Biochemist: A tryptophan on a helix, with two isoleucines nearby, marks this site on the mRNA interferase from endosymbiont GvMRE of Glomus versiforme.

The target is: MLLKKTNKPRVIKYRSVYWVKLGKTFGTEIYKTRPCAVMSNDWQNIIGKRVVVVPLTTAPMPSVPFHISIEFDGKEAKILPEQIRSVDKKRIGKKIGELPEEIMIEIEEMLRILLNFHK

The starting 64-residue minibinder is: MESLEEQRKKLREKFEELKKTSDDDEALKNLEEYIENIEDWDADELSIIEEALDYLFRRIKERQ

Modelled complex:
């Protein structure tokens, strides 16, 4: 019996927060399924097989200068810009919500610093 | 302005034109999946798909 194709692609948008399957990693990298904010732009998210995400965590972590503290889904969370990564779209699970545009700007400013963009 | 049906027709035509001028590549294949499901997208999503088409058209022309 041949199943009907039901694999419609998704339109994954900038600012969206999804559960993302991070799987096995190495060292102190965040792993498991974690909330992640989509940092890549909307049309790149269509044409690529991968999207760029930044993870969030509610877990206790040692402080670093570039973590951003927010309230998300009623809980205190940290955004981890230094753990930005490209993930296959198949790793993207259920949508949780969206980050405010002001928070996206903060993340982008921290990434500018971390990546040593010209000031 | 433009109805959803008019947007869909425009996007199909643009995609077919792009397909004629390009080599087999991964981005074009990914975009084709969105075009094949064109009836499923709202106006905002169709606009995003159009941006992707326009980017690929420019990129392919610049490399030729």
């Amino acid at each position: 019996m041949l199943l009907k194709k039901t694999n419609k692609p998704r339109v994954i948008k900038y600012r969206s927060v999804y559960w993302v399957k991070l799987g096995k990693t190495f060292g102190t990298e965040i792993y498991k399924t974690r909330p992640c904010a989509v940092m890549s732009n909307d049309w790149q998210n269509i044409i690529g097989k991968r999207v760029v995400v930044v993870p969030l965590t509610t877990a206790p972590m040692p402080s670093v200068p570039f973590h951003i503290s927010i309230e998300f889904d009623g809980k205190e969370a940290k955004i981890l810009p230094e753990q930005i990564r490209s993930v296959d779209k198949k790793r993207i699970g259920k949508k949780i919500g969206e980050l405010p545009e002001e928070i996206m700007i903060e993340i982008e400013e921290m990434l500018r610093i971390l990546l040593n963009f010209h000031k | 302005m433009e109805s959803l049906e008019e947007q869909r027709k425009k996007l199909r035509e643009k995609f077919e034109e792009l397909k004629k001028t390009s080599d087999d590549d991964e981005a074009l294949k990914n975009l084709e999946e969105y075009i094949e499901n064109i009836e499923d997208w709202d106006a905002d999503e169709l606009s995003i798909i159009e941006e992707a088409l326009d980017y690929l058209f420019r990129r392919i022309k610049e490399r030729q």

Structural biologist: All the structures and binding effects here are computed predictions, not laboratory measurements.

Biochemist: Start with the binder changes Leu31→Ile in helix 2 and Tyr55→Gly in helix 3.

Structural biologist: Leu31 grazes target Ile46, while Tyr55 rests on target Trp43 and Ile47. The predicted loss is large, with no reliable pose. Glycine may cost both packing and helix stability, but the changes aren't separated.

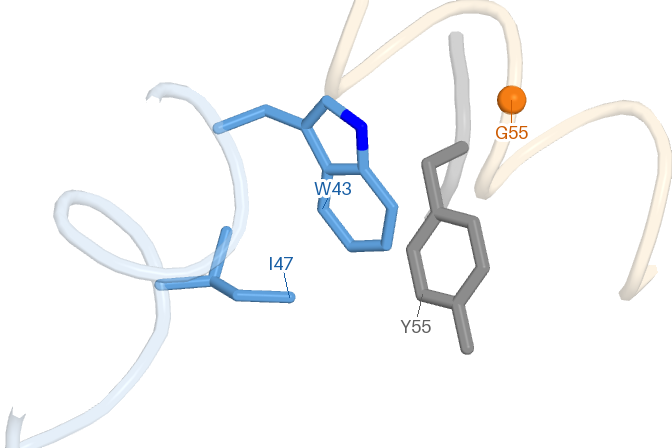
Tyr55→Gly overlaid on the earlier pose, with the old residue gray, the new orange, and target Trp43 and Ile47 blue. Only one of the repeated predictions is pictured each time, with dashes for its possible hydrogen bonds; only those that persist from model to model count as bonds in the text.

Biochemist: What about Leu31→Glu with Ala52→Arg?

Structural biologist: Leu31 skims target Ile46, and Ala52, in helix 3, sits against target Trp43 and Ile46. Computed binding goes down sharply, and placement is uncertain. Long, charged side chains probably suit this hydrophobic patch poorly.

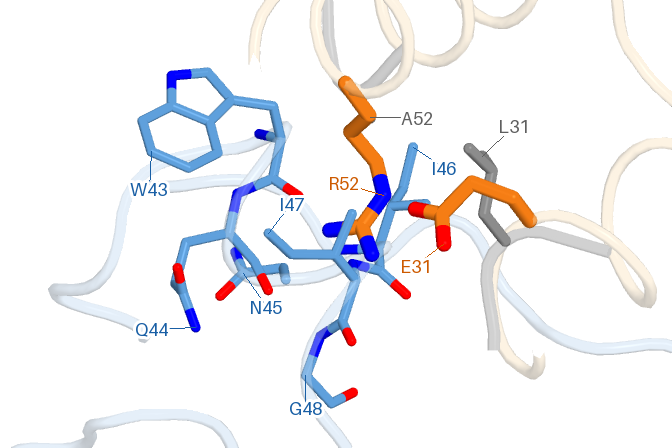
Ala52→Arg and Leu31→Glu overlaid on the earlier pose, near target Trp43, Ile46 and Ile47.

Biochemist: And Glu26→Asp, Asn30→Thr, Glu51→Asp and Ala52→Ser?

Structural biologist: Glu26 forms a salt bridge with target Lys49, Asn30 hydrogen-bonds to target Ile47's backbone, and the other two touch target Trp43. The set is predicted to be harmless, but isn't kept. The bridge and that bond disappear, suggesting neither is essential, and little Ser52 still fits the patch.

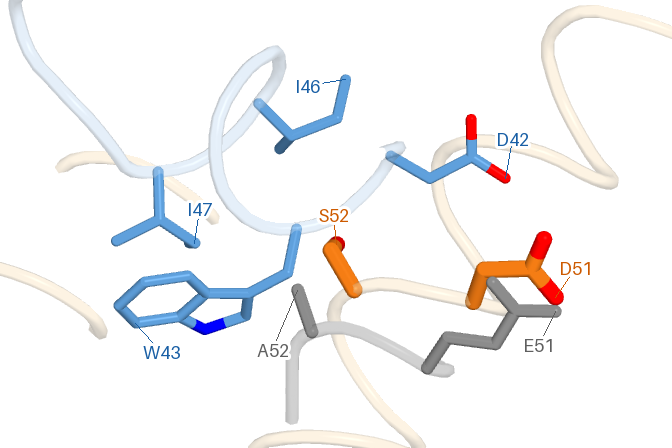
Ala52→Ser and Glu51→Asp beside target Asp42, Trp43, Ile46 and Ile47.

Biochemist: How do Ala27→Val, Asn37→Lys, Glu45→Asp and Ile48→Pro fare?

Structural biologist: Ala27 brushes target Ile47, Asn37 meets target Lys8, Glu45 meets target Val11, and Ile48 lies against target Lys13, Asp42 and Ile46. Predicted affinity is far lower, without a dependable pose. Proline may disrupt helix 3, though the other changes could contribute.

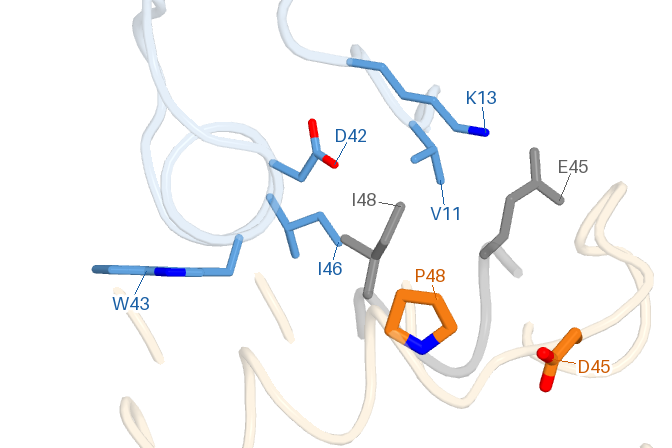
Ile48→Pro and Glu45→Asp overlaid on the earlier pose, near target Val11, Lys13, Asp42 and Ile46.

Biochemist: Take Tyr34→Glu, Trp41→Asp, Ile48→Val and Ala52→Val.

Structural biologist: Tyr34, in helix 2, contacts target Pro9, Arg10, Val11 and Ile46, hydrogen-bonding to the target's Arg10 backbone and Lys89. Loop residue Trp41 covers target Pro9 and Val11, while Ile48 and Ala52 share target Ile46. This variant is predicted to bind much worse and has no trustworthy placement. Trading two rings for acids probably removes important packing.

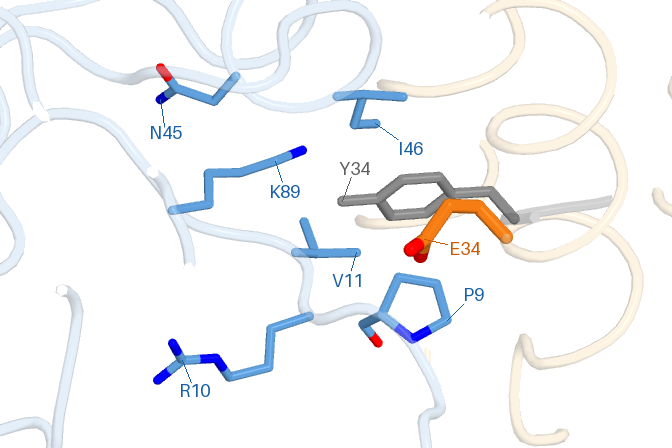
Tyr34→Glu overlaid on the earlier pose, among target Pro9, Arg10, Val11, Ile46 and Lys89.

Biochemist: What of Glu26→Ser with Tyr34→Gln?

Structural biologist: Glu26 pairs with target Lys49, and Tyr34 spans the target's loop and helix. There is a large predicted loss, leaving the pose unresolved. Since the salt bridge seemed dispensable earlier, I suspect the missing ring: glutamine can hydrogen-bond but lacks that broad face.

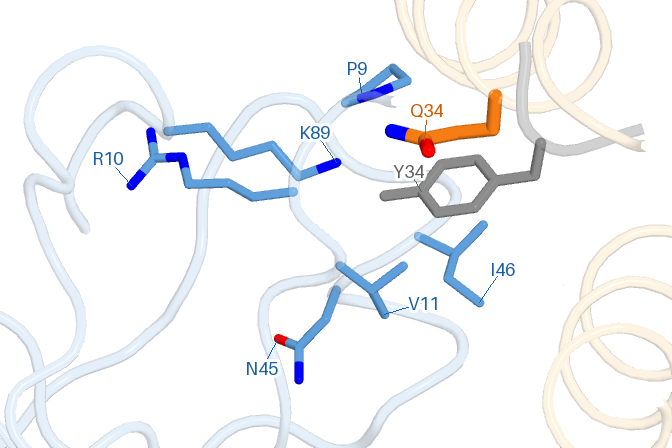
Tyr34→Gln with target Pro9, Arg10, Val11, Ile46 and Lys89.

Biochemist: And Asn37→Met with Tyr55→Phe?

Structural biologist: Asn37 leans on target Lys8, and Tyr55 on target Trp43 and Ile47. Computed binding goes down. Both replacements keep those partners, so the contacts don't explain it.

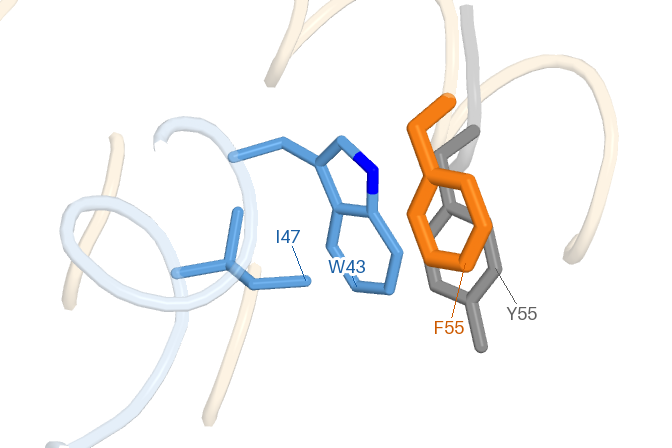
Tyr55→Phe beside target Trp43 and Ile47.

Biochemist: What happens with Glu33→Lys and Asn37→Tyr?

Structural biologist: These helix 2 residues touch target Pro9 and Lys8, respectively. The pair gives a predicted gain and becomes the parent, the design that subsequent changes build on. Lys33 hardly reaches Pro9, but Tyr37 lies along target Lys4, Asn7, Lys8 and Pro9, hydrogen-bonding to the Lys4 and Lys8 backbones. A ring with a polar tip plausibly suits this loop, though its effect isn't isolated.

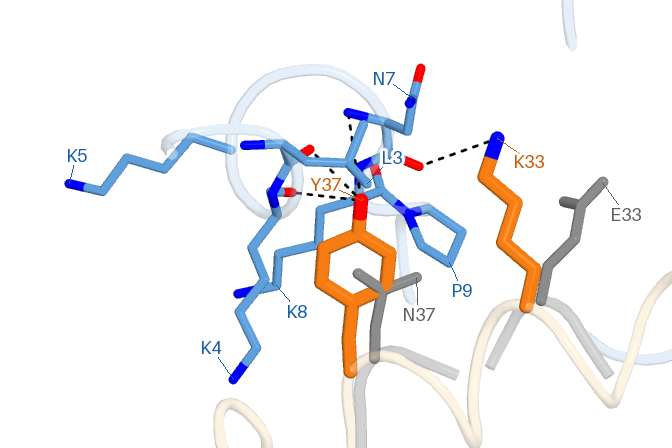
Asn37→Tyr and Glu33→Lys alongside target Lys4, Asn7, Lys8 and Pro9.

Biochemist: From that parent, what do Lys33→Leu and Tyr37→Ser do?

Structural biologist: Lys33 only skims target Pro9, whereas Tyr37 has that extensive loop contact. Predicted affinity is much lower. Ser37 touches target Lys8 and Pro9 without the backbone bonds, the binder shifts, and its Tyr34 loses target Pro9 and Arg10. That fits Tyr37 acting as an anchor.

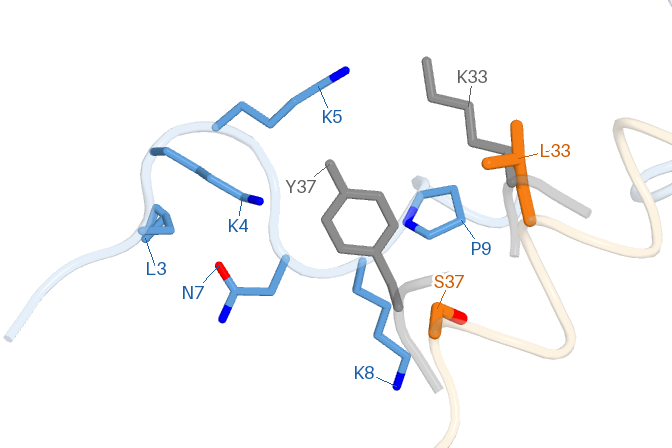
Tyr37→Ser and Lys33→Leu alongside target Lys4, Asn7, Lys8 and Pro9.

Biochemist: How about Asp40→Asn and Asp44→Pro?

Structural biologist: Asp40 rests against target Lys8, and Asp44 just reaches target Lys13. Together they are predicted to be very harmful, with no convincing pose. Removing acids near lysines could matter, as could proline's constraint on helix 3.

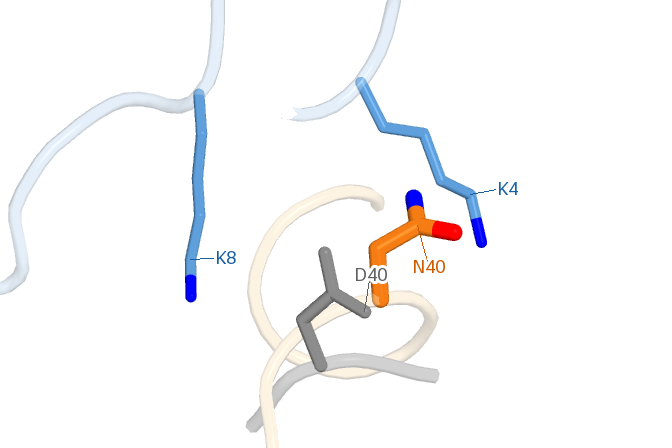
Asp40→Asn overlaid on the earlier pose, near target Lys4 and Lys8.

Biochemist: Consider Asn30→Arg, Asp44→Gly, Tyr55→Gly and Leu56→Ile.

Structural biologist: Asn30, Tyr55 and Leu56 all contact target Ile47, Tyr55 also covers target Trp43, and Asp44 grazes target Lys13. The variant is predicted to bind worse. Arg30 keeps the backbone bond but brings positive charge near target Lys49, which loses its bridge to binder Glu26. Gly55 scarcely meets Trp43. Repulsion and lost packing may both contribute.

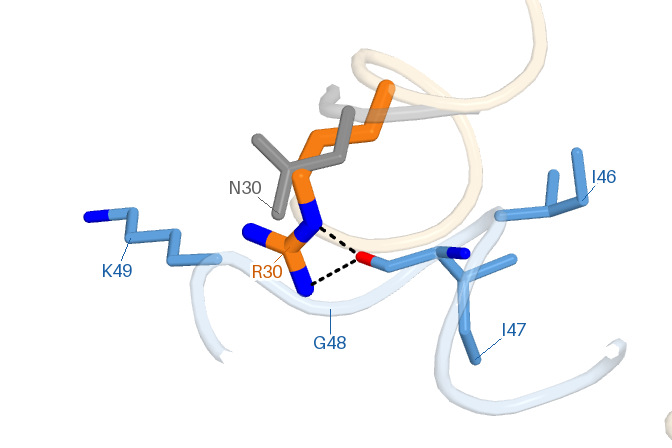
Asn30→Arg near target Ile47, Gly48 and Lys49.

Biochemist: And Asn30→Gln with Trp41→Tyr?

Structural biologist: Asn30 bonds to target Ile47's backbone, and Trp41 now covers target Lys8, Pro9 and Val11. Computed binding goes up, making this the parent. Gln30 gives up that bond but lies against target Ile47 and Lys49. Tyr41 retains Lys8 and Val11 and hydrogen-bonds to Pro9's backbone, while binder Asp40 gains a backbone hydrogen bond with Lys8. Better bonding along the target loop may be responsible, although either change could matter.

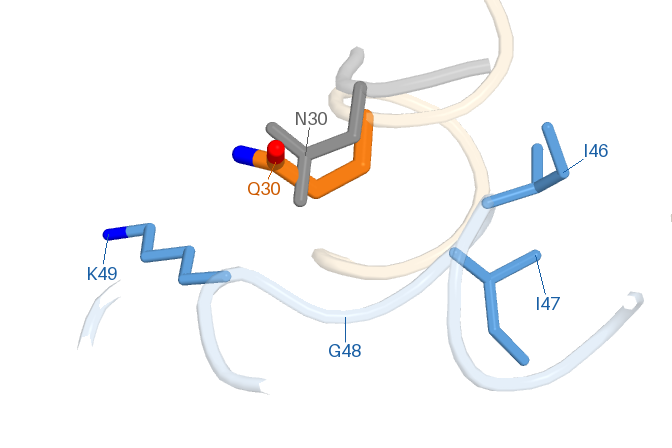
Asn30→Gln near target Ile47, Gly48 and Lys49.

Biochemist: What comes of Tyr34→Ile and Leu56→Tyr?

Structural biologist: Tyr34 still spans the target's loop and helix, and Leu56 touches target Ile47. A large predicted loss follows. Ile34 keeps only target Pro9, Tyr56 meets target Trp43 instead, and binder Ile48 loses target Ile46. Hydrophobicity alone seems insufficient at position 34, where tyrosine offers reach and a hydroxyl.

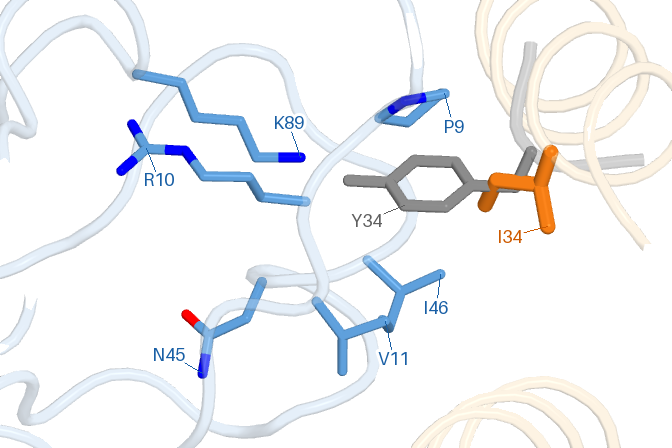
Tyr34→Ile with target Pro9, Arg10, Val11, Ile46 and Lys89.

Biochemist: And Glu17→Ala with Ala27→Ser?

Structural biologist: Glu17, in helix 1, has no lasting target contact, while Ala27 sits against target Ile47. Predicted affinity is about level, and the parent stays. Ser27 only brushes Ile47, suggesting that contact is peripheral.

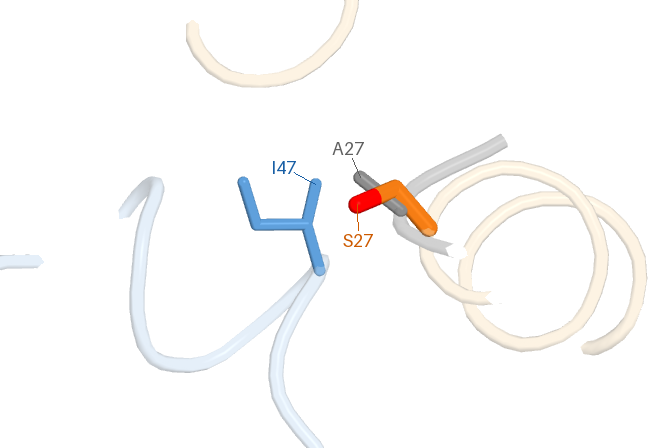
Ala27→Ser beside target Ile47.

Biochemist: What about Ser3→Thr, Glu39→Asp, Tyr55→Val and Arg58→Gln?

Structural biologist: Only Tyr55 steadily touches the target, at Trp43 and Ile47. This variant is predicted to bind better, and all four changes carry forward. Val55 keeps Trp43, which binder Glu51 now also meets, and binder Leu31 settles against target Ile46 and Ile47. Binder Glu26 loses its salt bridge. A smaller hydrophobic residue may let the helices seat differently, but the other changes could act indirectly.

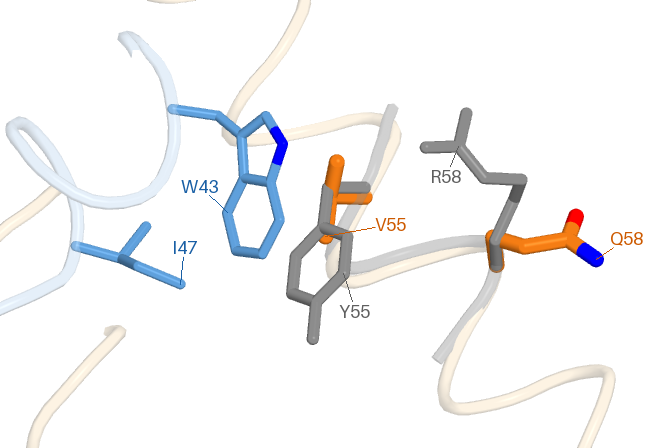
Tyr55→Val and Arg58→Gln with target Trp43 and Ile47.

Biochemist: Take Lys33→Glu, Tyr41→Arg, Asp44→Glu and Ala52→Asn.

Structural biologist: Lys33 grazes target Pro9, Tyr41 bonds to that proline's backbone, Asp44 pairs with target Lys13, and Ala52 nestles against target Trp43 and Ile46. Computed binding goes down steeply, and no clear pose emerges. Arginine may be repelled by the lysine-rich loop, and asparagine may crowd the hydrophobic patch.

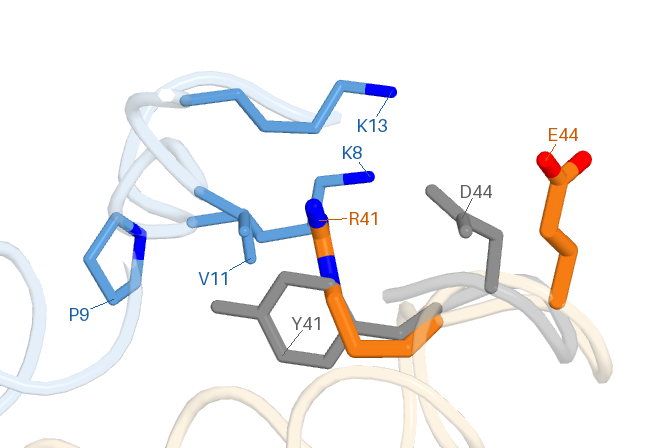
Tyr41→Arg and Asp44→Glu overlaid on the earlier pose, near target Lys8, Pro9, Val11 and Lys13.

Biochemist: And binder Lys9→Ala with Asp44→Glu?

Structural biologist: Lys9 makes no steady target contact, and Asp44 has its bridge to target Lys13. The pair is predicted to be harmless, but isn't adopted. Glu44 preserves the bridge, so it probably doesn't account for the previous variant's loss by itself.

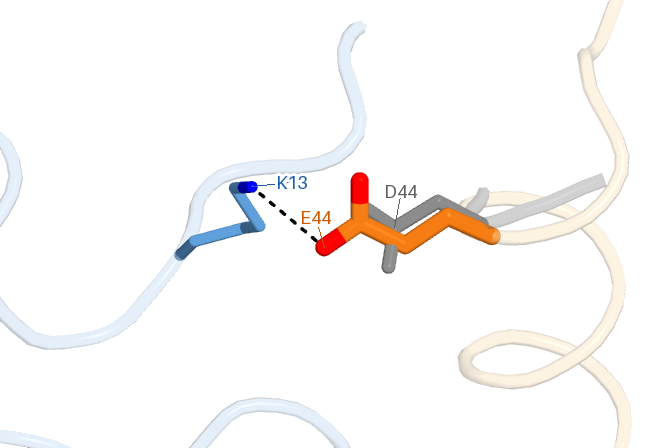
Asp44→Glu beside target Lys13.

Biochemist: How do Leu31→Phe and Glu45→Asp compare with the parent?

Structural biologist: Leu31 contacts target Ile46 and Ile47, and Glu45 touches target Val11. Predicted affinity is lower. Asp45 adds a salt bridge to target Lys13, yet Phe31 keeps only Ile46, binder Gln30 loses target Ile47 and Gly48, and binder Tyr34 loses packing against target Arg10. The bulkier ring may unsettle helix 2.

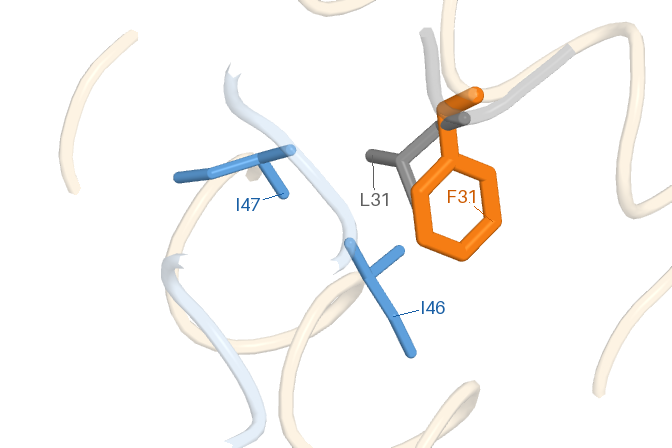
Leu31→Phe beside target Ile46 and Ile47.

Biochemist: What about Ala27→Ser with Asp40→Glu?

Structural biologist: Ala27 now just skims target Ile47, and Asp40 has its backbone bond with target Lys8. Computed binding is essentially unchanged, so the parent stays. Glu40 rests on Lys8 and hydrogen-bonds to target Thr6, while binder Leu31 loses its isoleucine contacts. These effects may cancel.

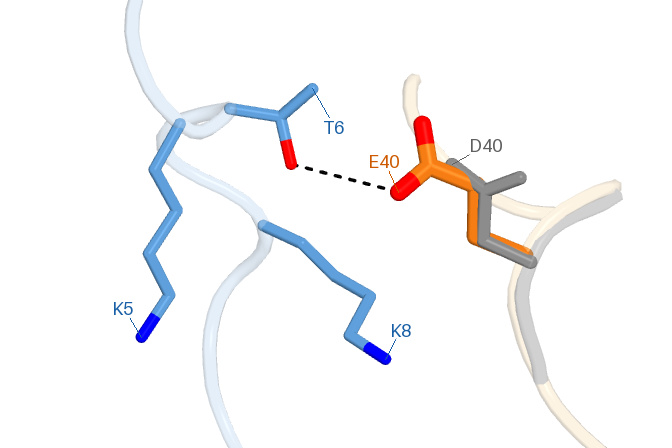
Asp40→Glu near target Lys5, Thr6 and Lys8.

Biochemist: Which design is best overall?

Structural biologist: The one carrying Ser3→Thr, Asn30→Gln, Glu33→Lys, Asn37→Tyr, Glu39→Asp, Trp41→Tyr, Tyr55→Val and Arg58→Gln. It is predicted to bind far better than the start, with a confidently modelled interface.

Its sequence is: METLEEQRKKLREKFEELKKTSDDDEALKQLEKYIEYIDDYDADELSIIEEALDVLFQRIKERQ

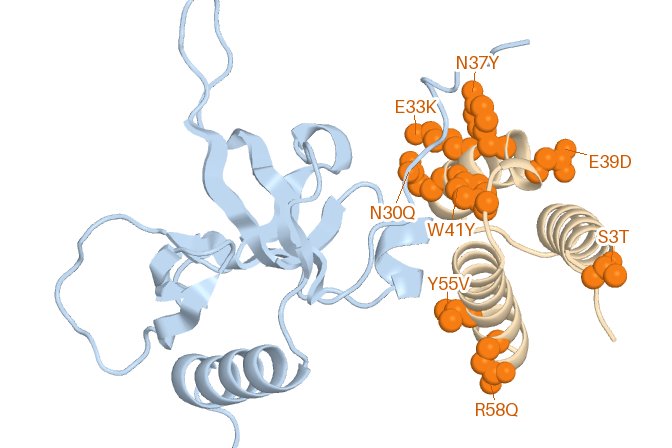
The final complex, with the target pale blue, the binder pale orange and side chains that differ from the start as orange spheres.

Biochemist: So what does this target want from a binder?

Structural biologist: The changes came in groups, so individual preferences are inferences. Along the target loop from Asn7 to Val11, the predictions favor tyrosines at binder positions 34, 37 and 41, offering broad rings and hydroxyls that can reach backbone atoms. Every variant replacing Tyr34 shows a large predicted loss.

Against target Trp43, Ile46 and Ile47, they favor aliphatic binder residues: Leu31, Ile48, Val55 and Leu56, with something small at 52. At the edges, neutral Gln30 and either acid at 40 and 44 suit the target's lysines. The predictions argue against charge or extra bulk at 31 and 52, arginine at 30 or 41, glycine at 55, and proline in helix 3.